# Side-chain swaps in a minibinder against a TonB-dependent receptor

The surface covered by this 88-residue minibinder was mainly one β-strand of its target, a TonB-dependent receptor from an Actinomycetota bacterium. The strand began with acidic residues and continued through a stretch rich in leucine, isoleucine and valine, interrupted by polar and basic side chains.

Target sequence, possibly one domain of the receptor: MQSDYYFSKSKIYSYDFSGSYTAFESWVNSFGFNYSITSEINNRMGFYINSSFPFFNLFNIDLRAEKNLFNDLIVSSLDFDELIIRLSIVKNW

Starting binder: SKRKITRIEVELRVKDSNGKEKTVKITLTVEEKDGEVVKESVKFENADPKQAPLLSSIARLIHARGGGIKNLVEALKKVIEVFKELAQ

The predicted pose of the binder on its target:
């Protein structure tokens, strides 16, 4: 049996950018972008936004949306596009 | 042959007057390949048995033929109703 595994050097480049701001003293927002390249193997791109705020002084609402793109430069059938939405609603008495 | 995965994760948390906390988690997933739905799922965690009819309607919506992402939107509307019932 012959092994086809071959360890090789790959260069990884990652570019990240993010920021946040608070509106009306209690509306906290953040966002980010990531672009990652593993030379000749794959690349990834990600975007997210988070928002957290009180609503009518009865609820705390947390929302996150992420968009992720993946390209496999070797096996293109592994490419995907992903959207994830997270929602948290908290009611306190 | 691009795969598209859409996932909605919802956490609903309510604290009663005694400080006791109720938390329900609902995860909705649709995966498409070349515009065709290849996977649909719903997951409920810590669900209140009293909400069984509403949760069943969410599961039926997610598995409705031909809906895909449209089913997620309609299911999300019903998730808000789950929260209203939990918060009563």
């Amino acid at each position: 049996m012959q092994s086809d595994y071959y360890f090789s050097k790959s260069k990884i480049y990652s570019y990240d950018f993010s920021g946040s701001y608070t509106a009306f003293e209690s509306w906290v927002n953040s966002f980010g972008f990531n672009y990652s390249i593993t030379s000749e193997i794959n690349n990834r791109m990600g975007f997210y936004i988070n928002s957290s705020f009180p609503f009518f002084n009865l609820f705390n609402i947390d929302l996150r949306a992420e968009k992720n793109l993946f390209n496999d430069l070797i096996v293109s059938s592994l490419d995907f596009d992903e959207l994830i939405i997270r929602l948290s609603i908290v009611k306190n008495w | 042959s691009k795969r598209k995965i859409t996932r909605i994760e919802v956490e609903l948390r309510v604290k009663d007057s005694n400080g006791k906390e109720k938390t329900v988690k609902i995860t909705l997933t649709v995966e498409e390949k070349d515009g065709e739905v290849v996977k649909e799922s719903v997951k409920f965690e810590n669900a209140d048995p009293k909400q069984a009819p509403l949760l069943s309607s969410i599961a039926r919506l997610i598995h409705a033929r031909g809906g895909g992402i449209k089913n997620l939107v309609e299911a999300l509307k019903k998730v808000i109703e789950v929260f209203k019932e939990l918060a009563q």

The binder's first strand paired with the target's through backbone hydrogen bonds, running from binder R3 to R13 and from target D81 to K91. Two salt bridges accompanied them, joining binder R7 to target E82 and binder E9 to target R86. All structures and binding effects described here were computed, and none was measured. Each candidate carried two swaps in the binder and was compared with the best design so far, from which it was made.

## 1. R7P/E9Y

R7P/E9Y was predicted to be severely damaging. The swaps removed both salt-bridging side chains from the first strand, and no reliable complex could be modelled. Proline lacks the amide hydrogen used in strand pairing, a plausible cause, although its effect could not be separated from the tyrosine's.

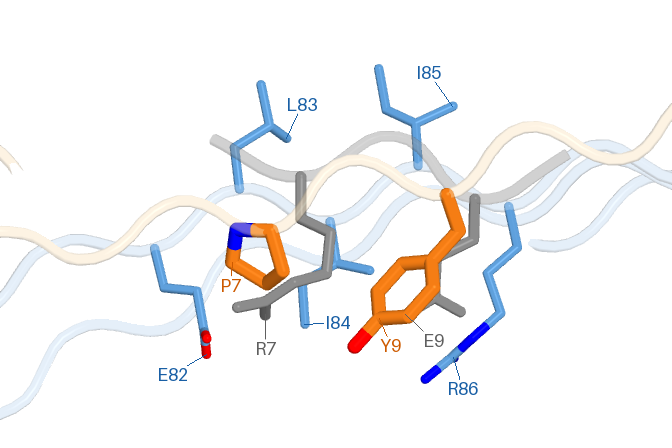
R7P/E9Y overlaid on the earlier pose, with old side chains in gray, new ones in orange and target E82 through R86 in blue. Dashes in these pictures mark polar contacts in a single prediction; the discussion ignores those that don't recur across predictions.

## 2. R3E/F83L

The predicted effect of R3E/F83L was strongly negative. Binder E3 kept the backbone bond to target D81 but lost arginine's packing against target F80, and binder I5 lost contact with target E82. In the second helix, the new leucine settled against target I89. Placing glutamate beside an acidic patch may have outweighed that gain.

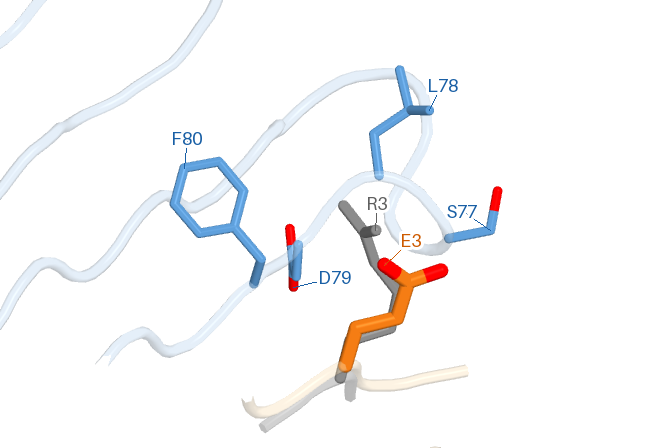
R3E beside target S77, L78, D79 and F80.

## 3. R7Y/E9D

The R7Y/E9D candidate was expected to be a much weaker binder. Tyrosine lay against target E82 and I84 but could form no salt bridge, whereas aspartate preserved the bridge to target R86. Both positions kept their backbone bonds, making the lost positive charge the likelier, though unproven, cause.

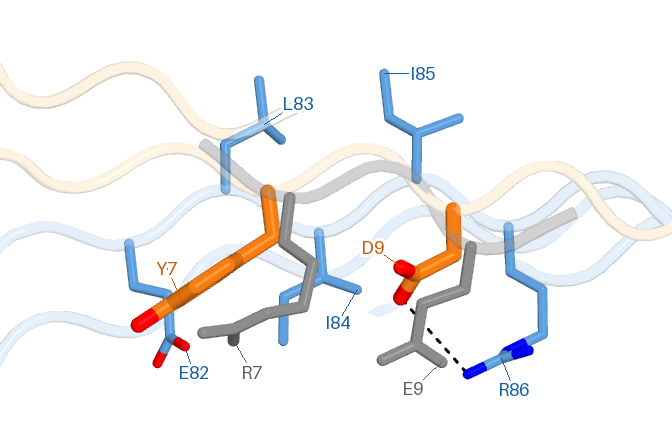
R7Y/E9D across from target E82 through R86.

## 4. V10W/A87R

V10W/A87R had a large negative predicted effect. Binder V10 had rested on target L87, while binder A87, in the second helix, had grazed target K91 and W93. Both replacements were much bulkier and may have crowded the interface, but the modelled complex was too uncertain to tell.

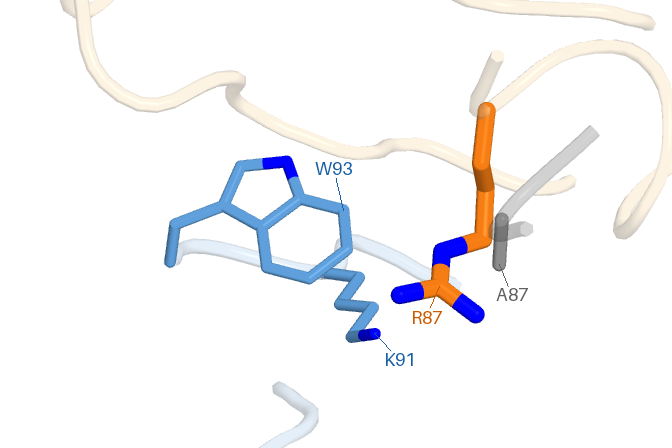
A87R overlaid on the earlier pose, near target K91 and W93.

## 5. R13K/S17E

R13K/S17E was predicted to be advantageous. Like arginine, lysine bonded through its backbone to target I89 and K91 and leaned on target V90. Binder position 17, in a loop, made no lasting target contact in either form. These contacts did not explain the gain. The candidate became the best design so far, and both swaps were carried forward.

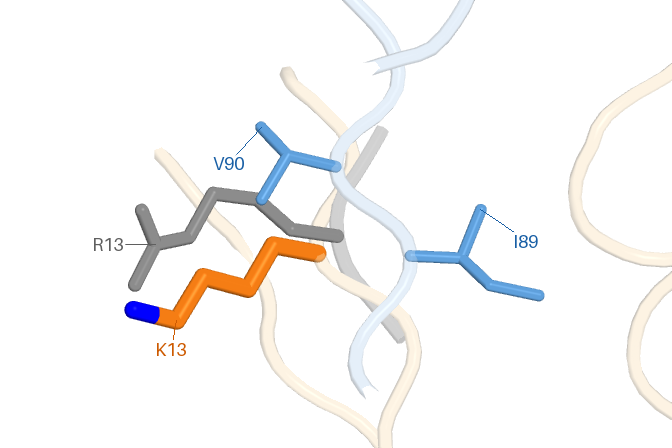
R13K next to target I89 and V90.

## 6. V14A/K33E

With V14A/K33E, a weaker binder was expected. Binder position 14 only brushed the target before and after, and position 33, in the second strand, had no stable contact with it. Binder F83 even gained packing on target F59 and I89. Alanine favors strands less than valine does, so the cost may have arisen within the binder.

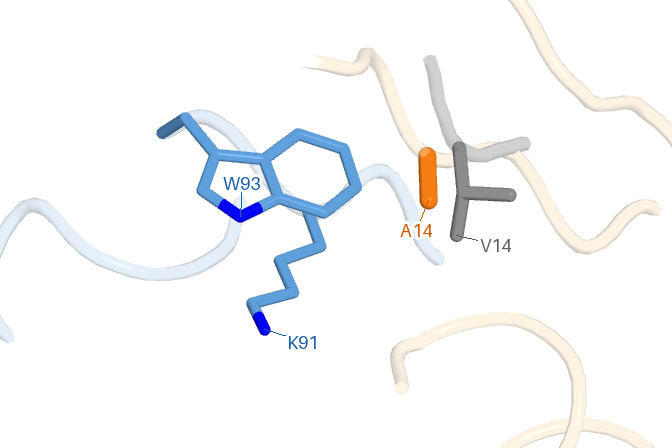
V14A near target K91 and W93.

## 7. I8K/E11D

The predicted effect of I8K/E11D was negative. Aspartate retained glutamate's backbone pairing and its hydrogen bond to target S88, while lysine, like isoleucine, scarcely reached target I85. Among other shifts, binder V10 lost its contact with target L87. A charge at a formerly hydrophobic position may have unsettled the strand, but neither swap was tested alone.

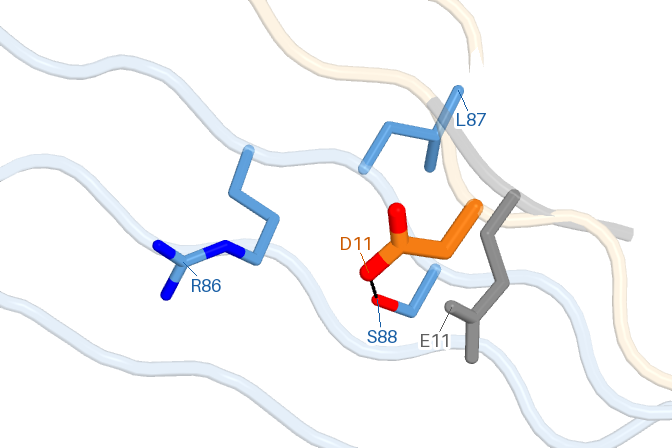
E11D opposite target R86, L87 and S88.

## 8. L12Q/K15E

L12Q/K15E was predicted to be damaging. The new side chains still met target I89 and W93, respectively, but binder K13 and A87 both lost hydrogen bonds to target K91. Polar glutamine may have been a poorer partner for isoleucine, and this end of the pairing appeared looser.

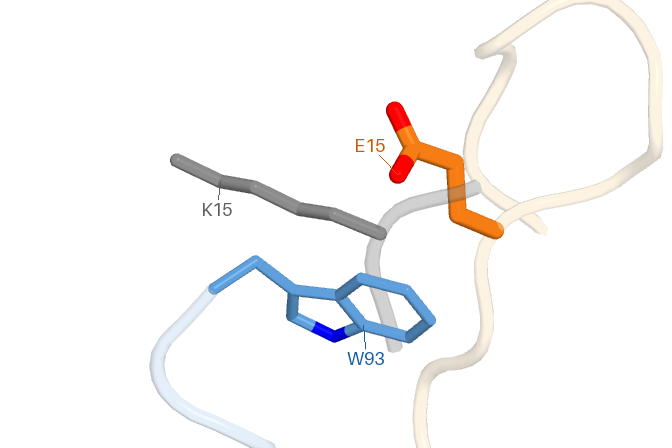
K15E beside target W93.

## 9. L55I/S57A

A far weaker binder was expected from L55I/S57A. Both positions lay in the first helix, without persistent target contact before or after, and the second helix gained packing on target F59, L87 and I89. The contacts therefore left this loss unexplained.

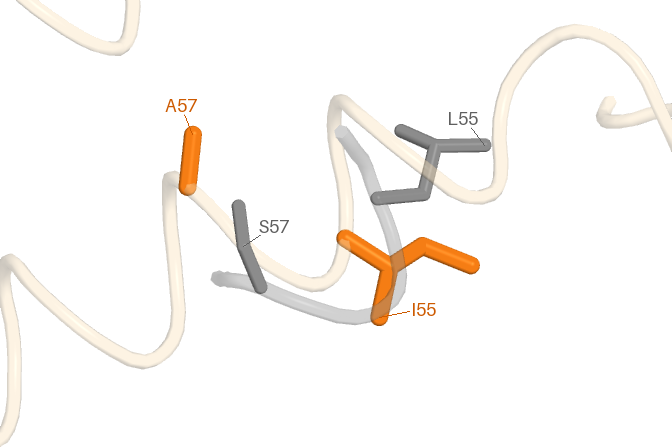
L55I/S57A, with the old binder overlaid on the new pose and no target residue near enough to draw.

## 10. R7Q/E11M

R7Q/E11M was predicted to be highly damaging. Glutamine gave up the salt bridge to target E82, and methionine lost the hydrogen bond to target S88. Backbone bonds to target L83 and L87 also disappeared, suggesting that these side-chain changes had loosened the strand pairing itself.

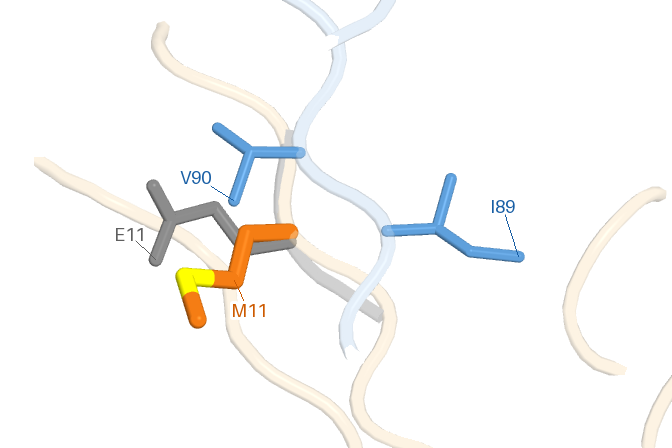
E11M near target I89 and V90, with the old binder overlaid on the new pose.

## 11. R7F/F83K

For R7F/F83K, the predicted effect was strongly negative. Phenylalanine kept the backbone bonds and rested on target I84, but the bridge to target E82 was gone. The new lysine in the second helix met target F59, while binder R3, I5 and V10 all lost packing. Removing a charge near an acid and adding one near hydrophobic residues could both have contributed.

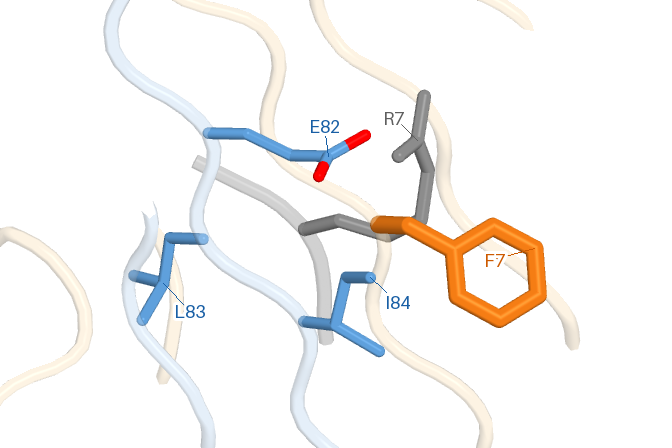
R7F alongside target E82, L83 and I84.

## 12. R7K/I80A

R7K/I80A was predicted to be tolerated, with about the same binding, and was not carried forward. Lysine held the backbone pairing without bridging to target E82, and alanine in the second helix gave up only a glancing contact with target L87. This suggested that positive charge at binder position 7 mattered more than the particular salt bridge.

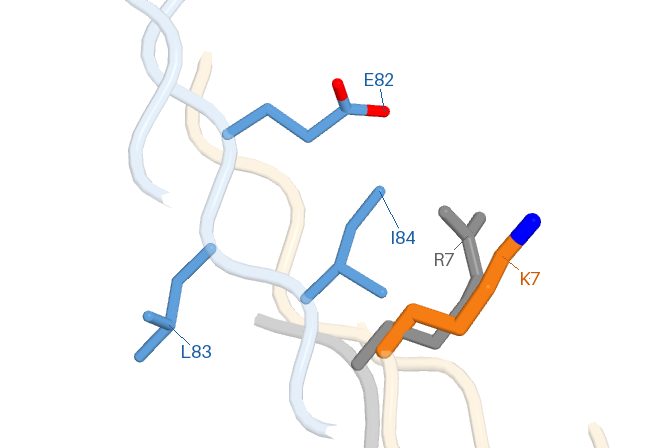
R7K alongside target E82, L83 and I84.

## 13. R7E/E11Q

The R7E/E11Q candidate was expected to bind much more weakly. Backbone pairing survived at both positions, but the bridge to target E82 and the hydrogen bond to target S88 were lost. Repulsion between binder E7 and target E82 probably added to the cost.

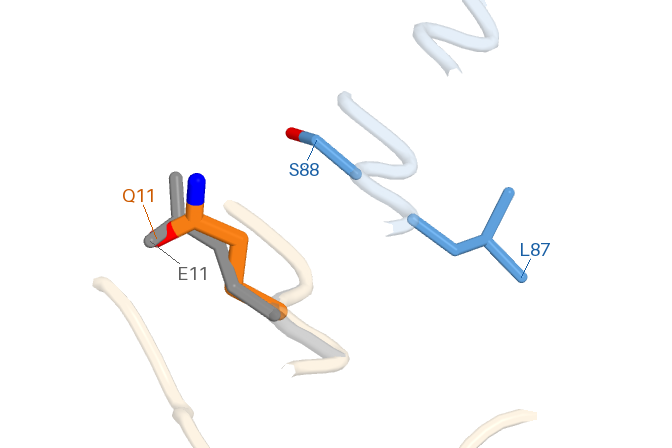
E11Q opposite target L87 and S88.

## 14. K4R/Q88R

The predicted effect of K4R/Q88R was roughly neutral, and neither swap was kept. Binder R4 still lay against target D81 and now formed a salt bridge with it, as did binder K2. However, R4 also approached the positive target K67, which may have cancelled the benefit. The new arginine at the binder's end merely skimmed target K91 and W93.

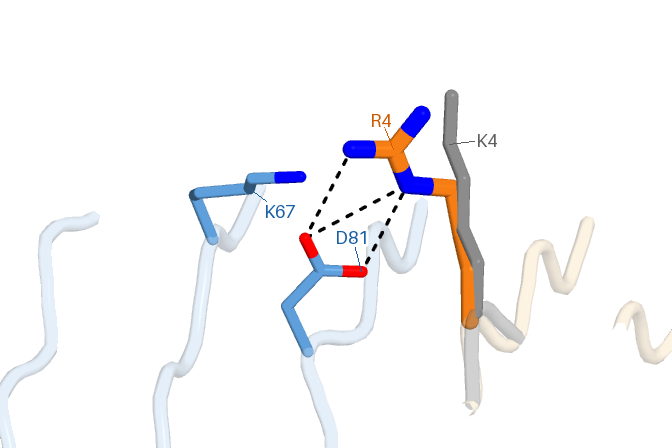
K4R with target K67 and D81.

## 15. K4F/I8V

K4F/I8V was expected to give a stronger binder. Phenylalanine took over lysine's packing on target D81, and valine, like isoleucine, hardly touched target I85. Binder K2 gained packing on target D79 and F80 and a salt bridge with D81, although binder V10 and A87 each lost a contact. Better seating of the binder's N-terminus may explain the gain, which could not be assigned to either swap. Both were carried forward in the new best design so far.

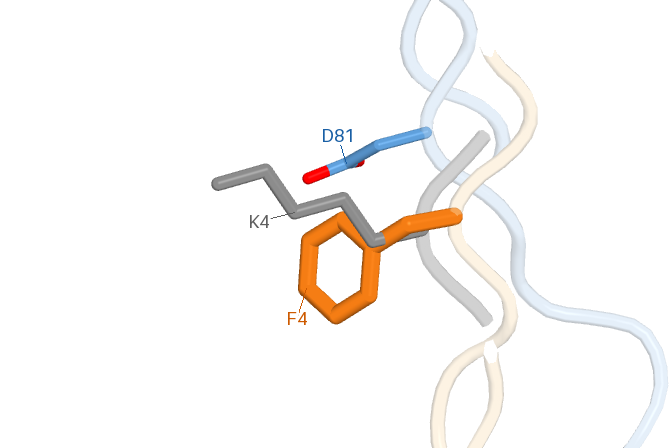
K4F beside target D81.

## 16. R3H/I62F

R3H/I62F had a negative predicted effect. Histidine preserved arginine's contacts with target F80 and D81, but neighboring binder K2 lost its packing on target D79 through D81. In the first helix, binder I62 had rested against target I85, whereas phenylalanine found no lasting contact. Either loss could have been responsible.

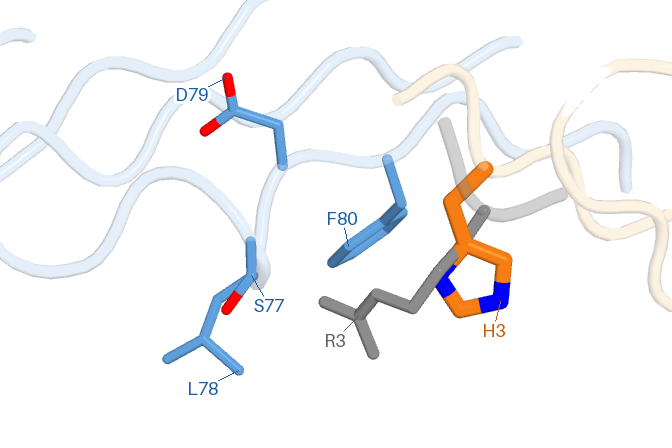
R3H beside target S77, L78, D79 and F80.

## 17. K13Y/I62W

K13Y/I62W was predicted to be very damaging. Tyrosine stayed against target V90, but binder positions 13 and 15 both lost backbone bonds to target K91. Tryptophan, like phenylalanine before it, failed to keep the contact with target I85, suggesting that aromatic rings fitted poorly at binder position 62.

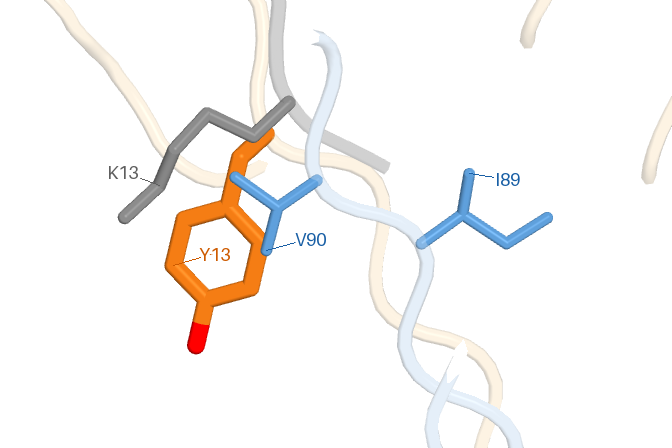
K13Y next to target I89 and V90.

## 18. K13W/K15H

The K13W/K15H candidate was expected to be a weaker binder. Tryptophan retained lysine's contacts. Histidine only grazed the target, whereas binder K15 had lain on target V90 and made backbone bonds to target K91 and W93. Binder E11 also lost its hydrogen bond to target S88. Fraying at this end of the strand was a plausible cause.

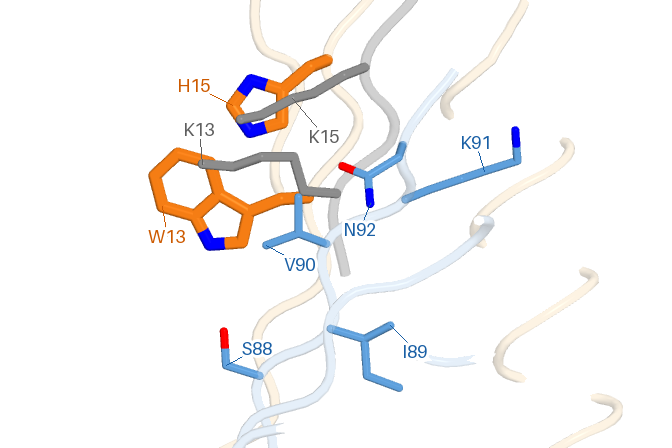
K13W/K15H along target S88 through N92.

## What this target wants from a binder

The best design overall was candidate 15, which carried K4F/I8V/R13K/S17E. It was predicted to bind more strongly than the starting design, and its interface was modelled with confidence.

Final binder: SKRFITRVEVELKVKDENGKEKTVKITLTVEEKDGEVVKESVKFENADPKQAPLLSSIARLIHARGGGIKNLVEALKKVIEVFKELAQ

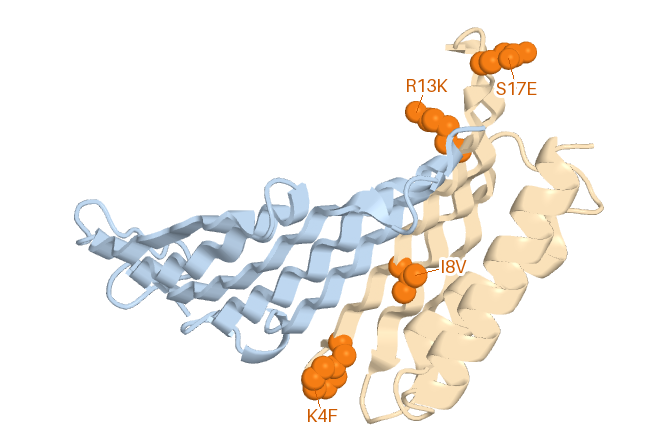
The final complex, with the target in pale blue, the binder in pale orange and the side chains of K4F/I8V/R13K/S17E as orange spheres.

The predictions favored an unbroken strand pairing, with binder positions 3, 5, 7, 9, 11, 13 and 15 bonded to the target backbone from D81 to W93. Along it, they favored arginine or lysine at 7 near target E82, an acidic side chain at 9 facing target R86, and glutamate at 11 beside target S88. Binder K2, R3 and F4 covered the acidic end of the target strand, and lysines at 13 and 15 lay against target V90. Hydrophobic support came from binder L12 on target I89, binder I62 on target I85, and binder F83 on target F59 and I89.

The predictions disfavored proline in the pairing strand, an uncharged or acidic residue at binder position 7, glutamate at 3, lysine or glutamine in place of hydrophobic side chains, and aromatic rings at 10, 13 or 62. Even mild swaps away from the interface could carry a large predicted cost. Because the swaps always came in pairs, each preference at a single position remained an inference.